Mutating a minibinder against a Clostridioides helix-turn-helix protein

A tryptophan on one of the target's strands offers its broad aromatic ring to a binder. The rest of the site includes loops bearing phenylalanines, prolines and glycines, along with several lysines and an arginine. The target is a helix-turn-helix protein from Clostridioides, or possibly one domain of it, and the starting design was a minibinder of 64 residues. All structures and binding outcomes here are predictions, with no experimental measurements behind them.

Target sequence: MDLIKQIISKKNEMNLSRVKFARYIGVSIRTIERLENGERVASKTLKKIVESLDLDVDYHEYADIQVKKIQFLSWNGGKSTRVYIYEEWIEYLRISKEYPQVDLFFYEDEIWIKKHREKYIEDINLIDKTTKTIFFSNTLKLTIPINWLRELNISEKEPYVSLNLCKDKIILKKTEKILK

Starting binder sequence: NVLTVDELYSLFEEAQKINQKIASRIAEEKGLSEREANALGERMQDELEKAFQEVLREYREARQ

The predicted pose of the binder on its target:
Amino acid sequence: MDLIKQIISKKNEMNLSRVKFARYIGVSIRTIERLENGERVASKTLKKIVESLDLDVDYHEYADIQVKKIQFLSWNGGKSTRVYIYEEWIEYLRISKEYPQVDLFFYEDEIWIKKHREKYIEDINLIDKTTKTIFFSNTLKLTIPINWLRELNISEKEPYVSLNLCKDKIILKKTEKILK
Amino acid sequence: NVLTVDELYSLFEEAQKINQKIASRIAEEKGLSEREANALGERMQDELEKAFQEVLREYREARQ
């Protein structure tokens, strides 16, 4: 269960209104609205929420989280898929216009996005690996293999993913748009 | 003339558009299924990205 789902699950268990939940944690009601809508929330604020709710999560998962819609780009005969990534996150991972490569690691339920390294790490749980280029334009775009997304049951009908910024990677998982 | 990194990305963007048109033509002419067309598009994009990395490597070496 991802962090945002755990926070919302905890709110539901406590049977608190949005106002009362915000008051309990010590954050603005706007912050709770942003969480429920899948909007960005600062890592410091996420840390405060996790601590206030006494959630059992790895401290490194406090960095940041976003919900994104995978873009399915149709062309004559086929499709390709990409995701927009925050420039701040790319800078955090020390990826730049001069060194724009990332390694994508495909696992059973998630994809890892890491700064490209020549060092090869063997992992028996790894299903597949590829190297992609961050496309630096008005927005930062990353092509994701469409077959990997389909194996994760991500489709045009269910196109939402969570992106979790960790110390040395972004973790992409299937999620649902967080409403309310 | 030496291109800036931003100019290299602009050229890469134009190359991606051309690459997509070529993939589309091939898929149409050969009657590829969606699965086959997707695989073709991904292979062509991967080759374009490899070429771009060579250009970026040359850019970096020229500045050392």

The binder met the target with two helices. On the first, Val5, Asp6 and Tyr9 gathered at the target's Lys97, while Tyr9, Phe12 and Glu13 touched target Phe135, and Gln20, Ala23 and Ser24 lay against target Trp75. The second ran from a salt bridge between Glu34 and target Arg150 to contacts between Arg60 and the target's Glu98 and Tyr99. Each mutant was made from the best design so far and compared with it.

Arg25→Ala, in the binder's first helix, left predicted binding essentially unchanged. Neither the arginine nor the alanine had a lasting contact with the target, which probably explains why so much side chain could be removed. Elsewhere, binder Tyr59 came away from target Glu98 at no evident cost. The mutation was not kept.

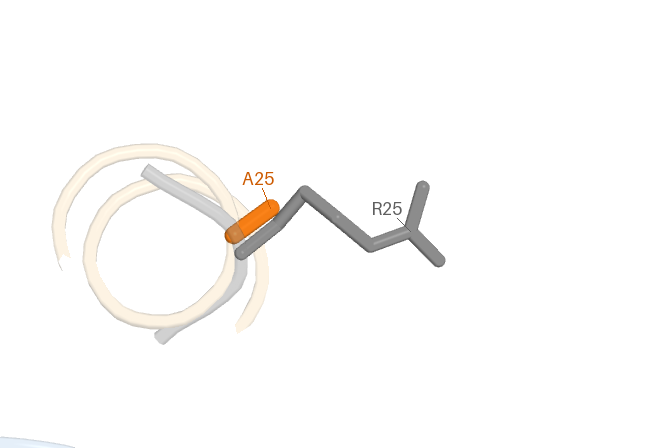
Binder Arg25→Ala, with the old side chain in gray and the new in orange; target residues are blue in close-ups, but none is near enough to appear here. Only one of the repeated predictions is pictured each time, with dashes for its possible hydrogen bonds; the description keeps to bonds found in a majority of the models.

The first-helix mutant Glu13→Lys was predicted to bind about as tightly as the starting design. Both side chains rested on target Phe135. Since reversing the charge made little difference, that contact probably relied on the hydrocarbon stretch the two residues share. Glu13 stayed.

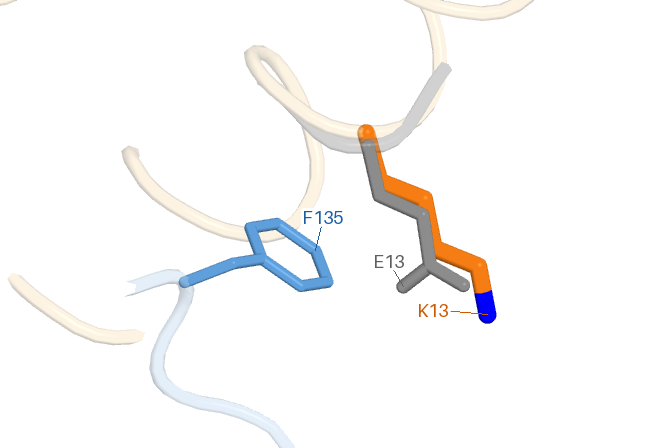
Binder Glu13→Lys beside the target's Phe135.

With Gln16→Lys, a turn further along, predicted binding was unchanged. The glutamine had only grazed target Phe135, whereas the lysine settled against it, and binder Glu49 and Phe52 gained contact with the same ring. Additional contact does not necessarily improve a design, and this mutation was set aside.

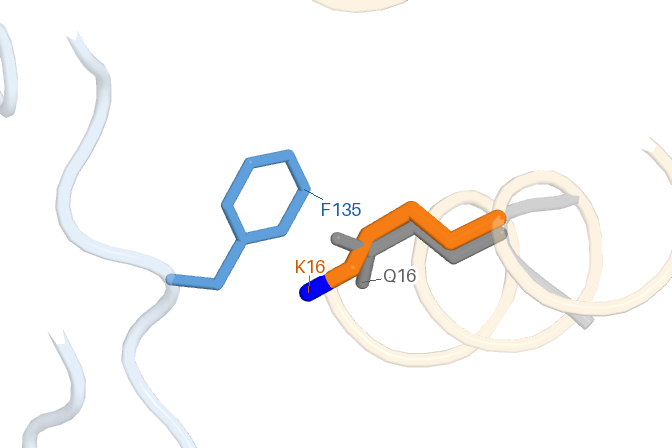
Binder Gln16→Lys, shown with target Phe135.

Glu42→Tyr, in the second helix, made the design far less likely to bind, by the model. The glutamate had just brushed target Pro145, and the mutant could no longer be placed reliably on the target. A rigid aromatic ring may have needed more room than the flexible glutamate, although there was no dependable structure to check this against. Glu42 was retained.

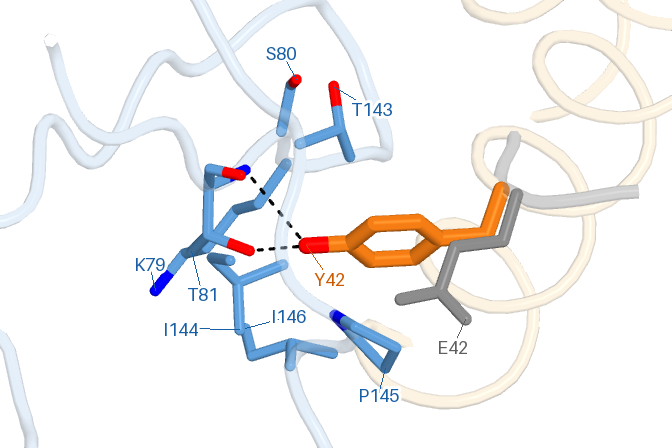
Binder Glu42→Tyr among target residues including Lys79, Thr81, Pro145 and Ile146.

The mutant Asn38→Gln, also in the second helix, was predicted to bind more weakly. Asparagine had both hydrogen-bonded to the backbone of target Lys79 and leaned on target Ile146; glutamine kept only the hydrogen bond. Also lost were binder Glu34's salt bridge to target Arg150 and the packing of binder Ala37 and Glu49 against target Trp75 and Thr133, respectively. Fitting a longer amide to the same backbone partner may have nudged the helix out of position. The mutation was dropped.

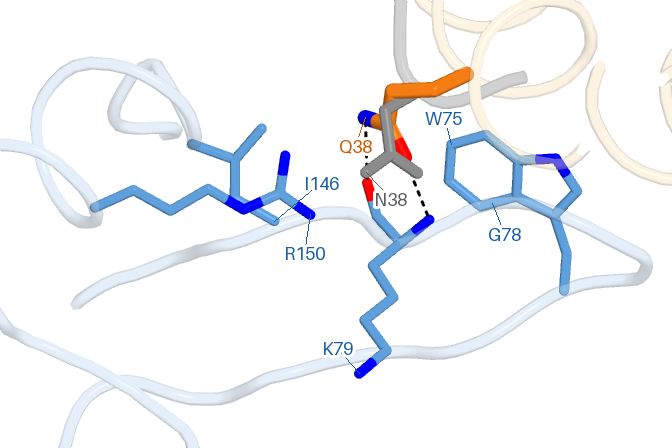
Binder Asn38→Gln with the target's Trp75, Gly78, Lys79, Ile146 and Arg150.

Predicted binding was greatly reduced by Phe12→Arg in the first helix. The phenylalanine had lain against target Phe135, and with arginine the model found no convincing arrangement of the complex. A likely reason is that a nonpolar contact between rings was exchanged for a charged group, which is costly to shield from water. The starting design remained the best so far.

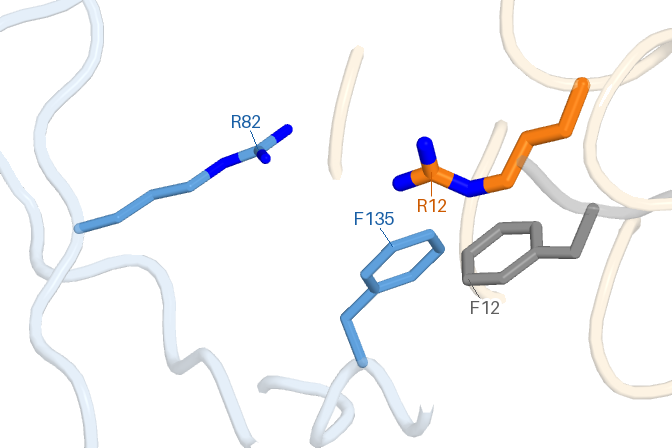
Binder Phe12→Arg near target Arg82 and Phe135.

The second-helix mutant Arg35→Asp was predicted to bind more tightly. The arginine had made no persistent contact, while the aspartate formed a salt bridge with target Arg150, already the partner of binder Glu34. The gain plausibly came from that new attraction, and perhaps also from removing a positive charge near the target's arginine. Asp35 was carried forward in the new best design so far.

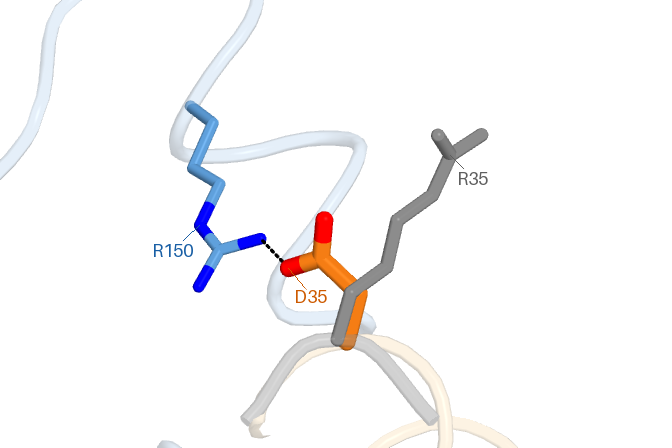
Binder Arg35→Asp beside the target's Arg150.

On that background, Gln20→Arg in the first helix was expected neither to help nor to hurt. Old and new side chains both lay against target Trp75. Arginine can interact favorably with the face of an aromatic ring, but no net advantage appeared here, and Gln20 stayed.

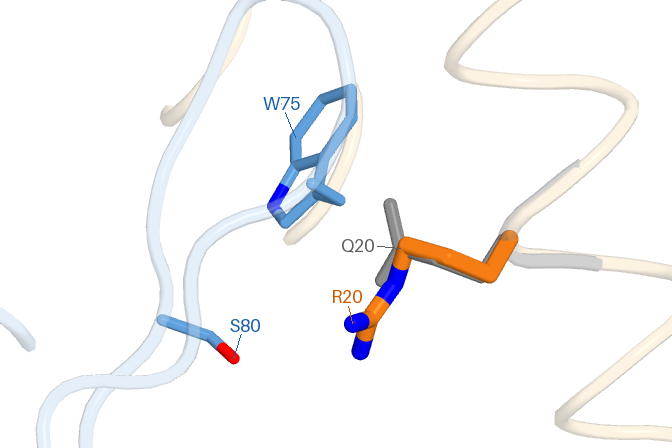
Binder Gln20→Arg with target Trp75 and Ser80.

Val5→Gly, near the start of the first helix, reduced predicted binding. Valine had pressed against target Lys97, but glycine held no stable contact, and binder Tyr9 also lost touch with target Phe135. Glycine has no side chain to pack and tends to loosen helices, so either effect could have contributed. The valine was kept.

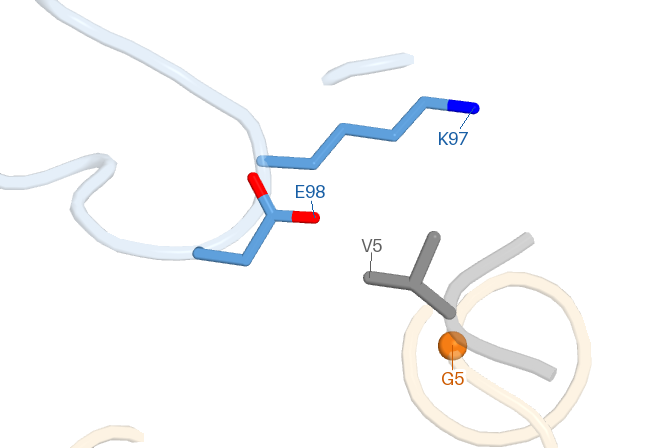
Binder Val5→Gly near the target's Lys97 and Glu98.

Ala37→Pro, in the second helix, was expected to hurt binding severely. The small alanine had nestled against target Trp75 and Gly77, whereas the proline mutant had no trustworthy modelled position on the target. Proline lacks the backbone amide hydrogen that helical hydrogen bonds require, so it probably distorted the helix at a point of close approach. It was not adopted.

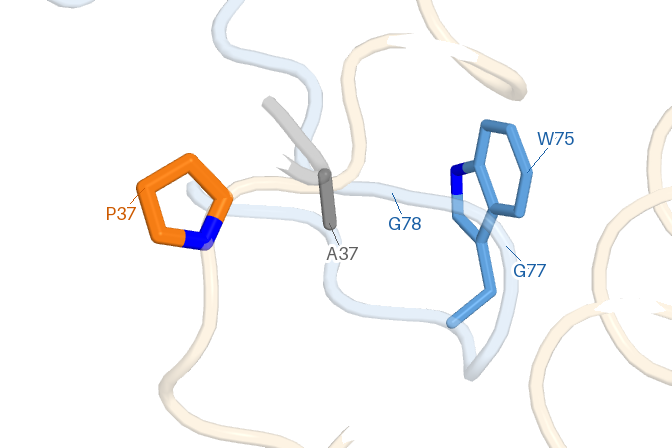
Binder Ala37→Pro with target Trp75, Gly77 and Gly78.

Ala37→Ser, at the same position, left predicted binding about where it was. Serine preserved the contacts with target Trp75 and Gly77 and added a hydrogen bond to the Gly77 backbone. That bond may only have repaid the cost of taking a hydroxyl out of water. Together, the serine and proline mutants suggested a position suited to small residues that leave the helix intact. Ala37 remained.

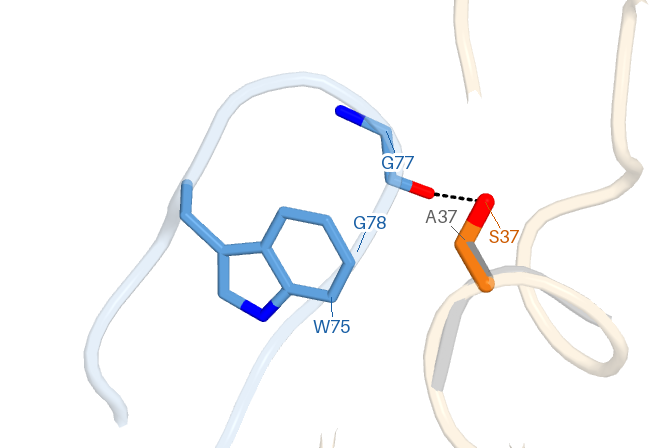
Binder Ala37→Ser with target Trp75, Gly77 and Gly78.

The mutant Leu56→Phe, late in the second helix, was predicted to bind much more weakly. Leucine had sat on target Pro100, but phenylalanine lay against target Lys97 and Glu98 instead. Binder Tyr9 meanwhile picked up target Pro100 and lost target Phe135. The larger ring seems to have rearranged the local packing, showing that one hydrophobic side chain cannot always stand in for another. Leu56 was retained.

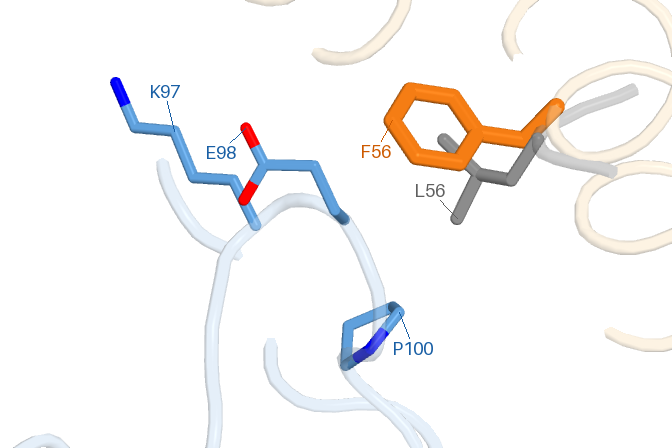
Binder Leu56→Phe beside the target's Lys97, Glu98 and Pro100.

By the model, Ala27→Gln in the first helix made binding far less likely. Alanine had only skimmed target Trp75 and Asn76. Glutamine reached target Gly77, and binder Ala37 lost its own contact with that residue. The longer side chain may have wedged the target's loop away from the second helix, so a light contact need not mean spare room. The mutation was discarded.

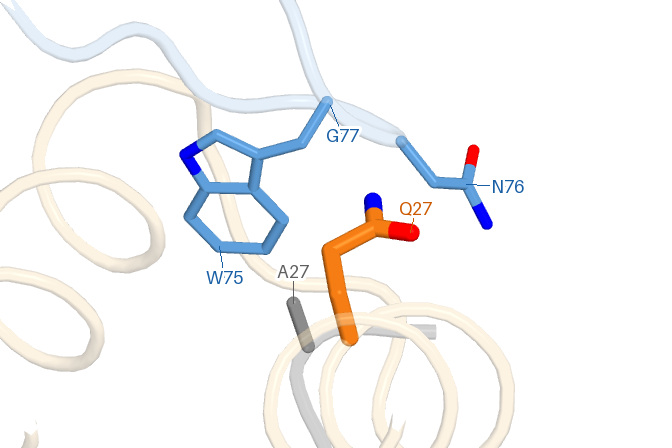
Binder Ala27→Gln near target Trp75, Asn76 and Gly77.

Predicted binding was improved by Gln53→Val in the second helix. Glutamine had touched target Gln101 and hydrogen-bonded to target Thr133; valine kept the Gln101 contact and gave up the bond. The contacts alone do not explain the gain, though a compact nonpolar side chain may be cheaper to bury and hold still. Val53 joined Asp35 in the best design so far.

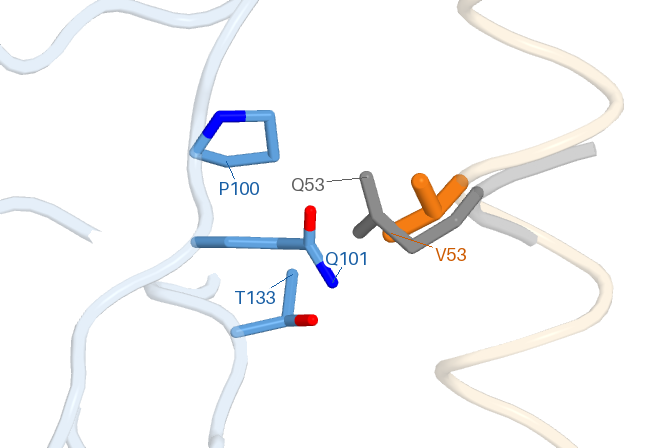
Binder Gln53→Val with the target's Pro100, Gln101 and Thr133.

Glu13→Gln, in the first helix, made no appreciable difference to predicted binding. Glutamine rested on target Phe135 just as glutamate had. Negative, positive and neutral side chains had now fared alike here, supporting the idea that charge mattered little to this contact. Glu13 was left in place.

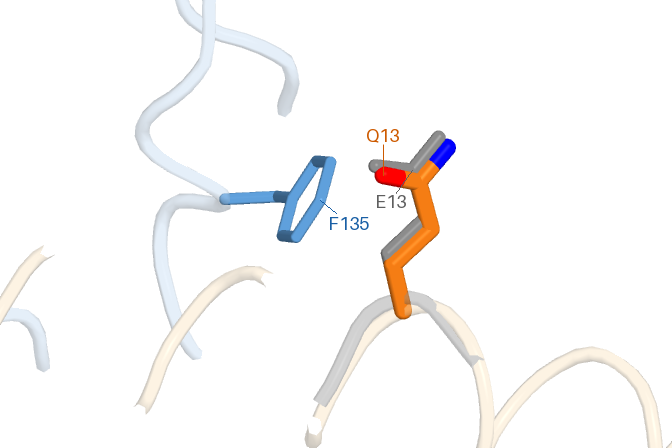
Binder Glu13→Gln beside target Phe135.

The mutant Arg60→Tyr, near the end of the second helix, was about as likely to bind, by the model, as the best design so far. Arginine had lain against target Glu98 and Tyr99, hydrogen-bonding to the Glu98 backbone and to Tyr99. The new tyrosine kept only the packing with Glu98. Those hydrogen bonds may have been worth little at the edge of the interface, where water competes for them. Arg60 stayed.

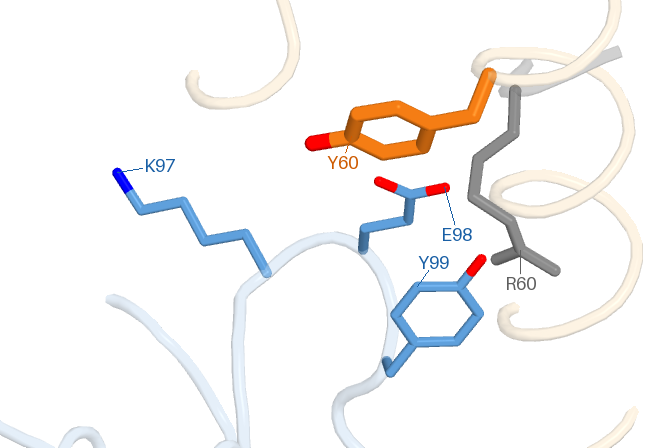
Binder Arg60→Tyr near the target's Lys97, Glu98 and Tyr99.

The best design overall was Arg35→Asp/Gln53→Val. It was predicted to bind much more tightly than the starting design, and its interface was modelled with confidence.

Final binder sequence: NVLTVDELYSLFEEAQKINQKIASRIAEEKGLSEDEANALGERMQDELEKAFVEVLREYREARQ

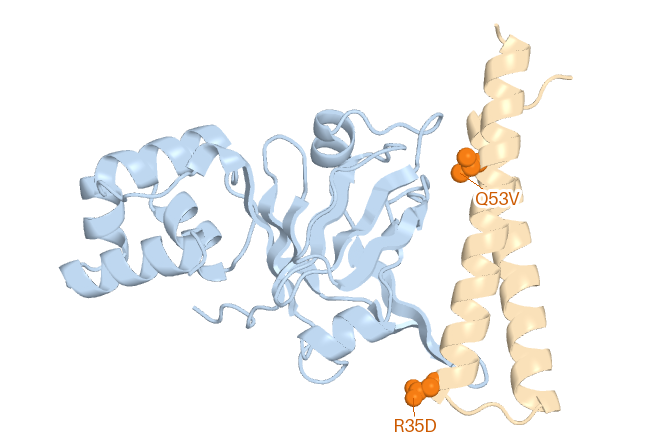
The whole final complex, with the target in pale blue, the binder in pale orange and the side chains of Arg35→Asp/Gln53→Val as orange spheres.

For this target, the predictions favored a pair of helices combining close packing with acidic side chains opposite the target's positive charges. In the final binder, Glu34 and Asp35 paired with target Arg150, Asp46 with target Lys132 and Asp6 with target Lys97, although only position 35 among these was tested. The preferred packing residues were the binder's Val5 at target Lys97, aromatic Phe12 at target Phe135, compact Val53 at target Gln101 and aliphatic Leu56 at target Pro100. The short amide of binder Asn38 suited the target's Lys79 backbone and Ile146. Near target Trp75 and the adjoining loop, small residues were favored: alanine at binder position 27, and alanine or serine at 37.

Binder positions 13, 16, 20, 25 and 60 accepted the replacements tried without predicted gain, and extra contacts or hydrogen bonds were an unreliable guide to improvement. The predictions argued against glycine at binder position 5, proline at 37, arginine in place of the ring at 12, and larger side chains at 27, 38, 42 and 56.